Minibinder mutants against a DUF2007 domain-containing protein from Hyphomicrobiales

Target sequence: MEELVRTNDVVMISYIETMLKDQEINHLILDQHMSVLEGSIGMIQRRIMVESTSLHQARRLLKELGLEKELPELNNS

Starting binder: SEEEKRREIEKYRRILRYFYRLFLRQVKSLIENYRRIVKEVESPEEKRELERELEEGIERGKWIFRLIKRYVLRKIRELQ

Co-folded model of the target and the binder:
């Protein structure tokens, strides 16, 4: 599984997940860090992960959703 | 088929209604949190900062909903 996007916005996560499900793209949502202060729950970034074979499809979808600026740059290795 | 198009359009309408309700719930929560906290703040400077945070939160919610609305309406238009 590869990282599609990171965000701490609960509504944006719900939006992305809804549209990934609509396109039948397998995904997983992972917490990156717990806030030391429980009251800072909105500061916890979550990672939305997709299968390697779906990464380009999912990135195209996010661009269509208007979220191109949220996408990380792909690593060349 | 025309029947599949109608079902897909209704699906997108339900998605839009869902996220509109979610946006309204988020705004209500922000206002309720603001009202609770502002009662305990006496400094005018702290009150102004709290109000700015409320406004910024509402504007972010509006921005996200506009993205959703734009996408959903485009998808519906493509099916018609």
């Amino acid at each position: 599984m590869e990282e599609l996007v990171r965000t701490n916005d609960v509504v944006m996560i719900s939006y992305i997940e809804t549209m990934l499900k609509d396109q039948e793209i397998n995904h997983l949502i992972l917490d990156q860090h717990m806030s030391v202060l429980e009251g800072s729950i909105g500061m916890i970034q979550r990672r939305i992960m997709v299968e390697s074979t779906s990464l380009h499809q999912a990135r195209r979808l996010l661009k269509e959703l208007g979220l191109e600026k949220e996408l990380p740059e792909l690593n060349n290795s | 088929s025309e029947e599949e198009k109608r079902r897909e359009i209704e699906k997108y309408r339900r998605i839009l209604r869902y996220f509109y309700r979610l946006f309204l719930r988020q705004v209500k929560s922000l206002i309720e949190n603001y009202r609770r906290i502002v009662k305990e703040v006496e400094s005018p400077e702290e009150k102004r900062e709290l109000e700015r945070e409320l406004e910024e939160g509402i504007e972010r919610g509006k921005w996200i909903f506009r993205l959703i609305k734009r996408y959903v309406l485009r998808k519906i238009r493509e099916l018609q």

All structures and binding effects described here were computed, and none was measured.

1. I15Y changed a residue in the binder's first helix that had packed against target T18 and M19. The mutant ranked higher than the start and became the running best. Tyrosine kept both contacts and added a hydrogen bond to target D22, while binder Q26 gained one to target D9. The broader ring probably covered this patch better.

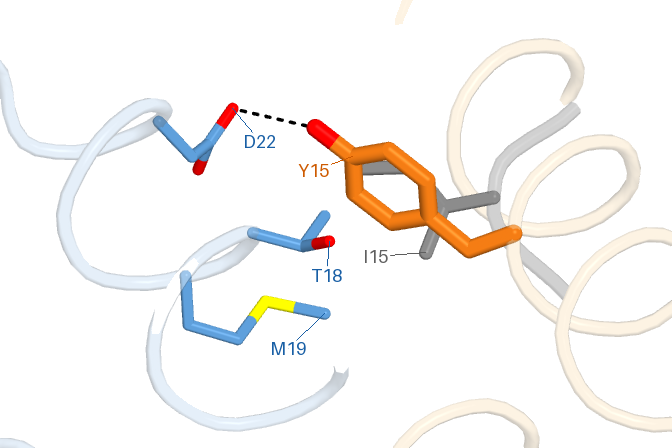
I15Y beside target T18, M19 and D22, with the old side chain gray, the new one orange and target residues blue. Only one of the repeated predictions is pictured each time, with dashes for its possible hydrogen bonds; the text follows the consensus of the predictions, so the two can differ.

2. S29I, I64K and L67I were made together. Binder S29 had no stable contact, while in the second helix I64 lay against target D9, V11 and M12, and L67 against target G66. This mutant ranked far lower and was dropped. The binder shifted, K64 formed a salt bridge with D9 but left V11, and I67 only grazed the target. Placing a charge on a largely nonpolar patch may have been costly, though no mutation was isolated.

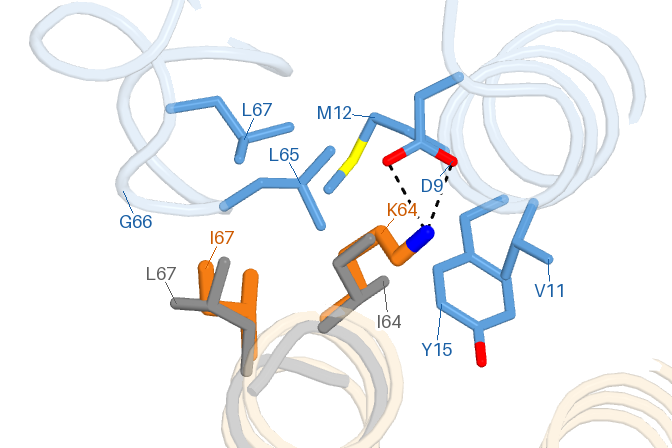
I64K and L67I near target D9, V11, M12 and G66.

3. Y15R replaced the binder tyrosine that covered target T18 and M19 and bonded to D22. It was expected to hurt, so tyrosine stayed. Arginine kept the packing and made a salt bridge with D22, but binder K11 lost its own, and binder F19 left T18. The arginine seemed to displace an existing charge pair while giving up a useful ring.

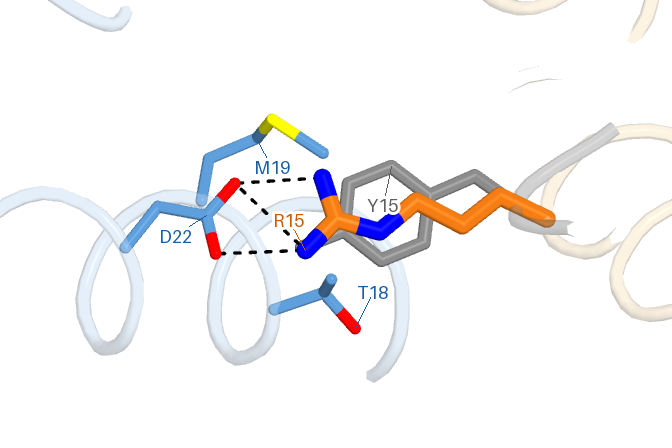
Y15R with target T18, M19 and D22.

4. Y71F removed the hydroxyl from a second-helix ring resting on target M19, E64 and L65. The ranking held about level, and Y71 was retained. Phenylalanine kept those contacts and also touched target Y15, suggesting that the ring did the work here.

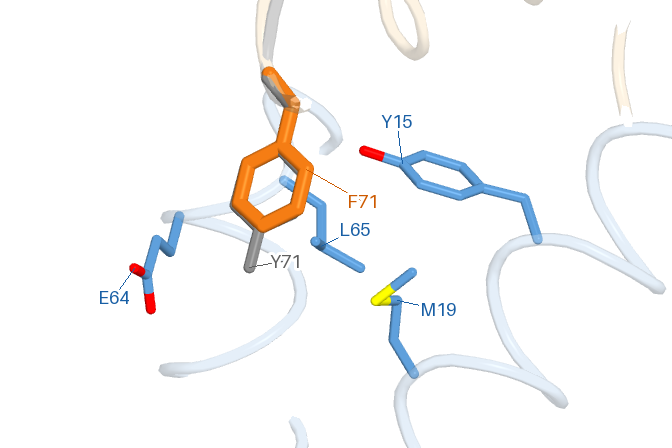
Y71F among target Y15, M19, E64 and L65.

5. G61S altered a second-helix glycine with no lasting target contact. The mutant ranked higher and took over as the running best. Serine had no steady partner either, and binder L22 and I64 lost touch with target V11, so the contacts did not explain the gain. Replacing a flexible glycine may have steadied the helix.

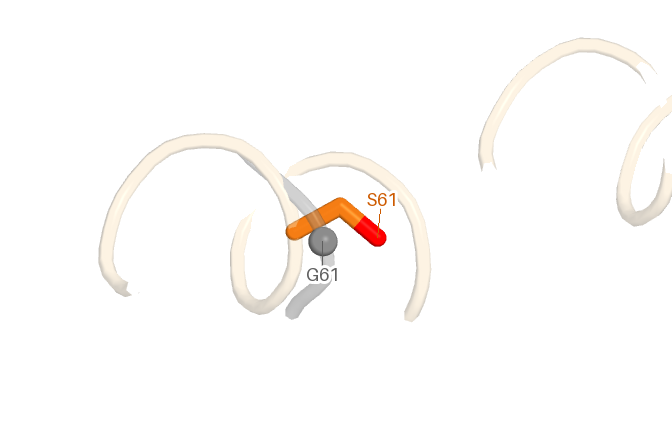
G61S, with no target residue close enough to be drawn.

6. V41T, R60F and W63R came as a set. Binder V41, in the loop, made no regular contact, R60 only brushed target D9, and W63 lay on target M12. Together they were expected to help, and all were carried forward. F60 packed against target D9, M12 and E70, while T41 and R63 had no stable partners. Binder L22 and L30 gained packing on target V10/V11 and I41, respectively, although binder Y15 and Q26 lost hydrogen bonds. F60 plausibly took over the covering of M12, but the credit could not be divided.

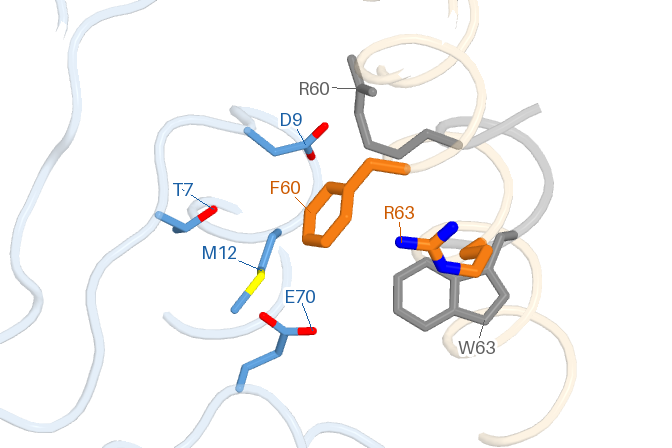
R60F and W63R near target D9, M12 and E70.

7. F23W, F60L and Y71D changed three binder rings. F23 had grazed target V11, F60 had covered target D9, M12 and E70, and Y71 had rested on target M19, E64 and L65. The mutant ranked much lower and was discarded. No reliable binding arrangement was predicted. Losing two packing rings, one to an acid beside target E64, was a possible cause.

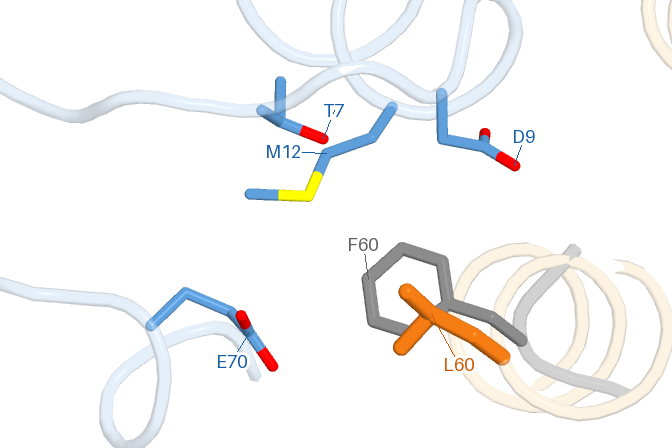
F60L laid onto the earlier design's pose, near target D9, M12 and E70.

8. L22A, L67V and I68A shortened three binder side chains, which had touched target V10/V11, G66 and Y15, respectively. This combination ranked higher and became the running best. Each smaller residue kept its partners. Binder Y15 regained its hydrogen bond to target D22, binder F23 packed on V11, and binder Y18 exchanged a hydrogen bond to target S14 for packing. Less bulk may have let the helices settle more snugly, though the mutations were not tested separately.

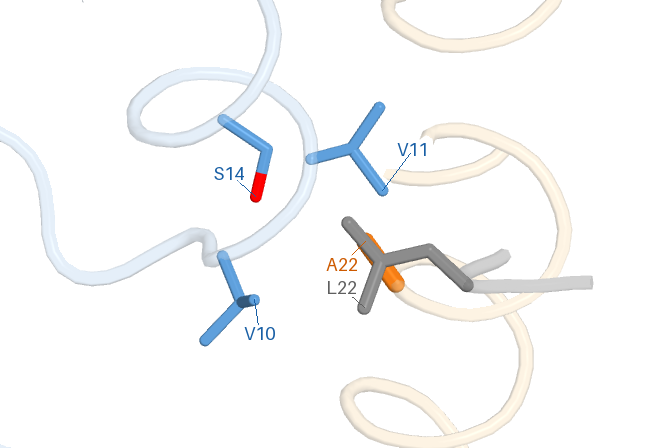
L22A beside target V10, V11 and S14.

9. S61R replaced a binder serine that by now hydrogen-bonded to target D9. It was expected to hurt severely and was not kept. The complex could not be modelled with confidence. Despite the attractive acid nearby, arginine was probably too large for a position that had accommodated glycine and serine.

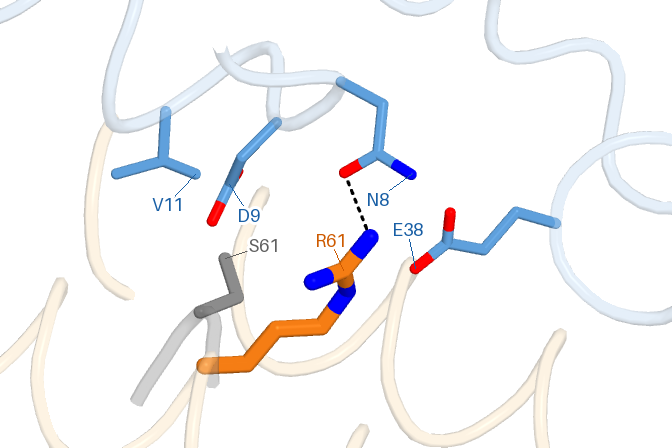
S61R near target N8, D9, V11 and E38.

10. F19L changed the first-helix ring that spanned target S14, Y15, T18 and M19. The mutant ranked lower, so F19 remained. Leucine touched only S14 and Y15, and binder Y15 lost its bond to target D22. The smaller side chain apparently could not cover as much of the target helix.

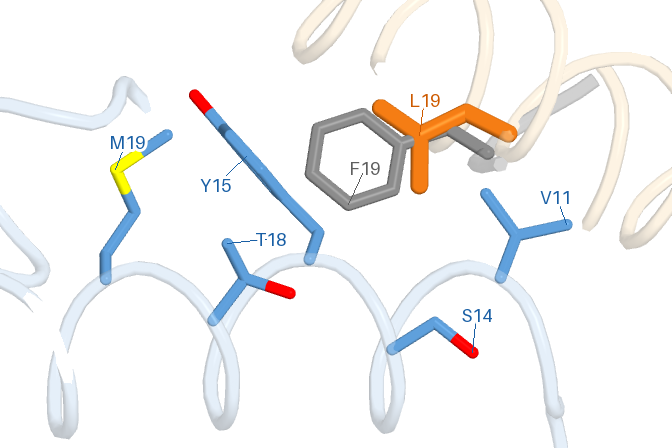
F19L against target S14, Y15, T18 and M19.

11. K11N removed the first-helix lysine that formed a salt bridge with target D22. The ranking hardly moved, and the running best stood. Asparagine found no steady partner, so the bridge seemed to add little, as is common for charge pairs exposed to water.

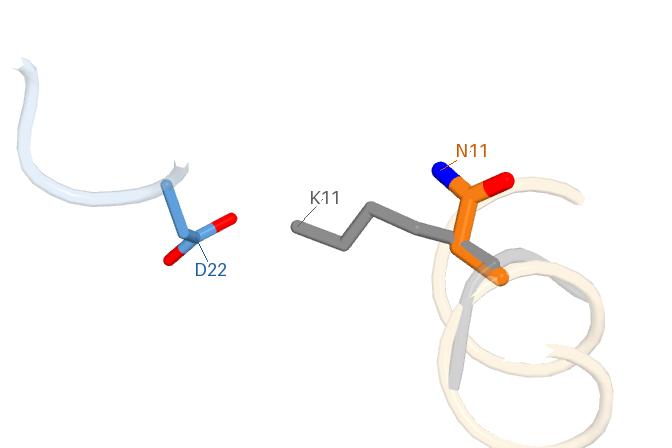
K11N near target D22.

12. I37L swapped isomers at a first-helix position packed against target I41. It was expected neither to help nor to hurt, and I37 stayed. Leucine made the same contact, suggesting that either branching pattern fitted this target loop.

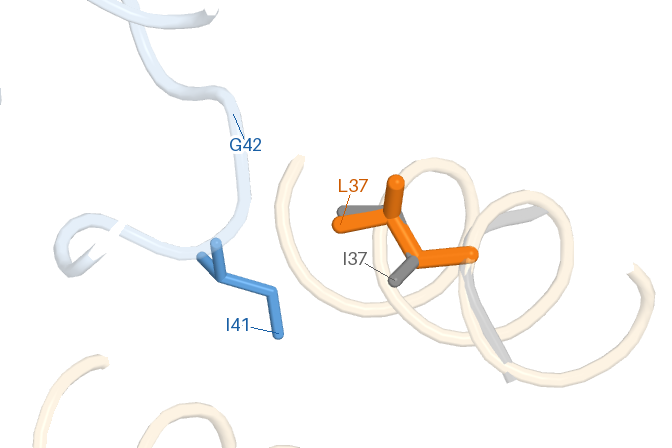
I37L beside target I41 and G42.

13. Y18F, I37E and Y71F were combined. Binder Y18 had touched target S14, I37 had touched target I41, and Y71 had lain on target Y15, M19 and L65. The mutant ranked far below the running best and was set aside. Its placement on the target was uncertain. Since Y71F had been neutral in an earlier background, suspicion fell on the other two, particularly the charge placed against nonpolar I41.

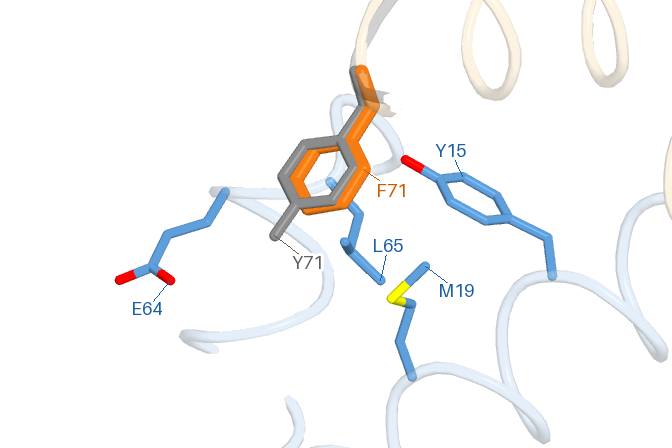
Y71F laid onto the earlier design's pose, among target Y15, M19, E64 and L65.

14. Y15F, F19I and N33S all lay in the first helix. Binder Y15 had contacted target T18, M19 and D22, F19 had spanned target S14, Y15, T18 and M19, and N33 had packed on target I41 and bonded to its backbone. The set was expected to hurt greatly and was rejected. F15 still packed, but I19 and S33 made only glancing contacts, and both polar links to D22 disappeared. As with F19L, losing the ring at 19 probably contributed, perhaps along with the lost backbone bond.

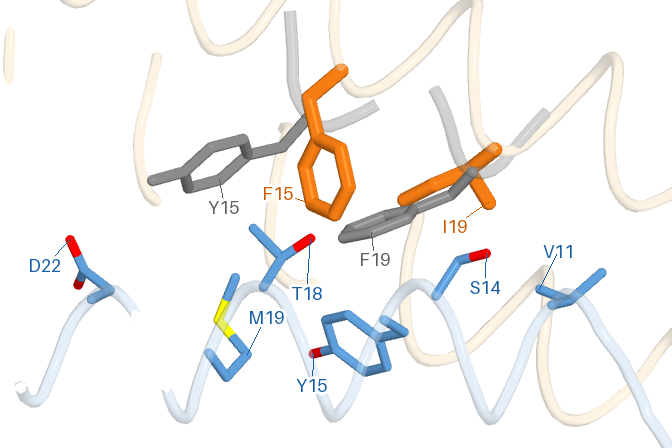
Y15F and F19I near target V11, S14, Y15, T18, M19 and D22.

15. F19S, Q26L and R74M were introduced together. Binder F19 had covered the target helix from S14 to M19, Q26 had hydrogen-bonded to the backbone of target N8 and V10, and R74 had skimmed target E64. This mutant ranked far lower and went no further. No dependable complex emerged. Serine lacked the ring's surface and leucine could not make glutamine's side-chain bonds, so either could have been responsible.

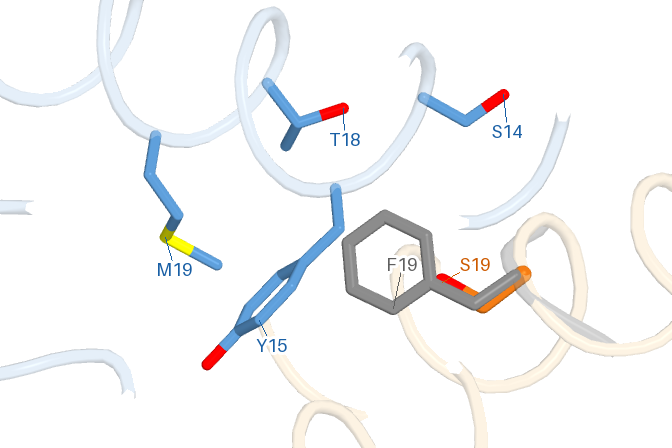
F19S laid onto the earlier design's pose, facing target S14, Y15, T18 and M19.

16. S61G, R63Q and F65I altered the second helix. Binder S61 had bonded to target D9, R63 had by now formed a salt bridge with target E70, and F65 had packed on target V11. The mutant ranked much lower, leaving the running best in place. Both polar links vanished, and although I65 still touched V11, binder A22 came away from target V10 and V11. The reversal of the favorable G61S likely accounted for part of the decline.

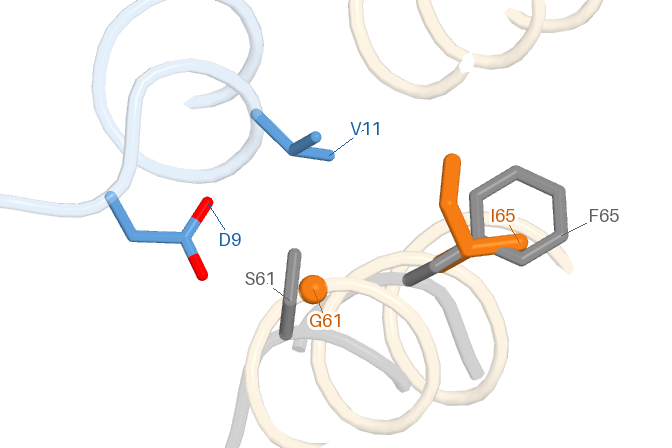
S61G and F65I near target D9 and V11.

17. E53H changed a second-helix residue that packed on target I41 and hydrogen-bonded to its backbone. It ranked about the same and was not adopted. Histidine lost the bond but packed on target G39 as well as I41, which may have compensated.

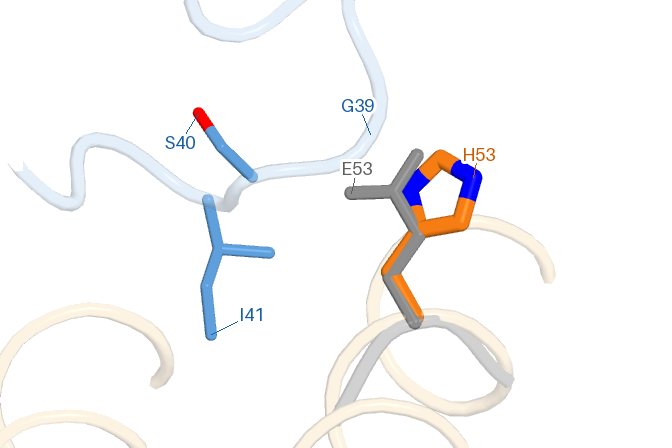
E53H beside target G39, S40 and I41.

18. Y15F, this time alone, removed the binder hydroxyl at a position that bonded to target D22 and packed on T18 and M19. Little change was expected, and tyrosine was retained. Phenylalanine kept the packing without the bond. This suggested that the ring explained the benefit of I15Y, and that F19I or N33S drove the loss in mutant 14.

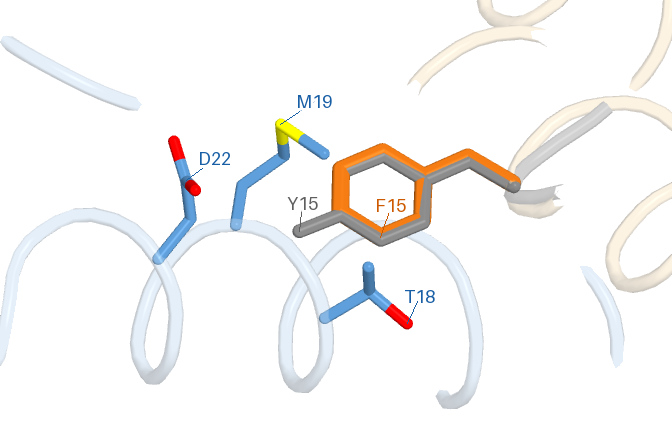
Y15F with target T18, M19 and D22.

19. V67Y enlarged a second-helix residue that rested on target G66. The mutant ranked level with the running best, which kept its valine. Tyrosine still touched G66 and added packing and a hydrogen bond with target E70. These extra contacts, probably exposed to water, brought no predicted benefit.

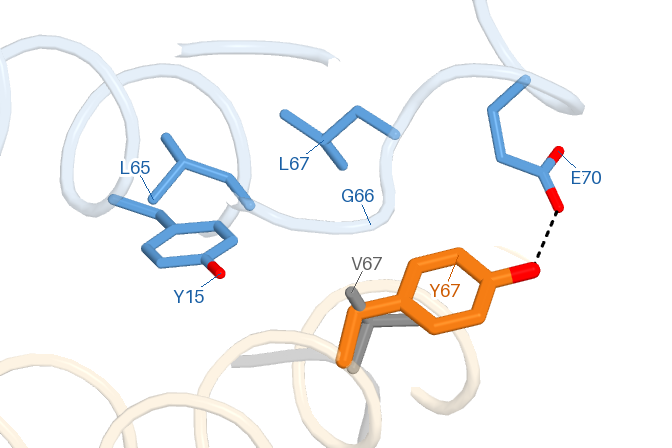
V67Y near target G66 and E70.

The best design overall was mutant 8, carrying I15Y, L22A, V41T, R60F, G61S, W63R, L67V and I68A. It ranked far higher than the start, and its interface was predicted with confidence.

Final binder: SEEEKRREIEKYRRYLRYFYRAFLRQVKSLIENYRRIVKETESPEEKRELERELEEGIEFSKRIFRVAKRYVLRKIRELQ

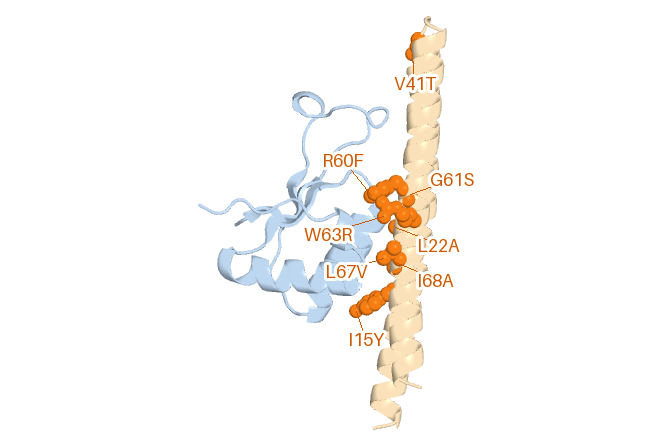
The final complex, with the target pale blue, the binder pale orange and side chains that differ from the start shown as orange spheres.

The predictions favored aromatic packing along the target helix from V11 to M19. The clearest preferences were phenylalanine at binder 19 and tyrosine or phenylalanine at binder 15, with either ring accepted at 71. Binder F60 and I64 covered target M12, while F23 and F65 met target V11. Small residues at binder 22, 67 and 68 were favored as a group, though 67 also tolerated tyrosine.

Near the target's loops, the predictions favored serine at binder 61, beside target D9, and isoleucine or leucine at binder 37, against target I41. Binder Q26 and N33 supplied hydrogen bonds to the target backbone and appeared worth keeping, although each was changed only alongside other residues.

The changes to avoid were smaller side chains at binder 19, arginine at 15 or 61 and, on evidence from combined mutations only, charges at 37, 64 or 71. Individual polar contacts with target D22, and additional ones with E70, mattered less to predicted binding than well-fitted nonpolar packing.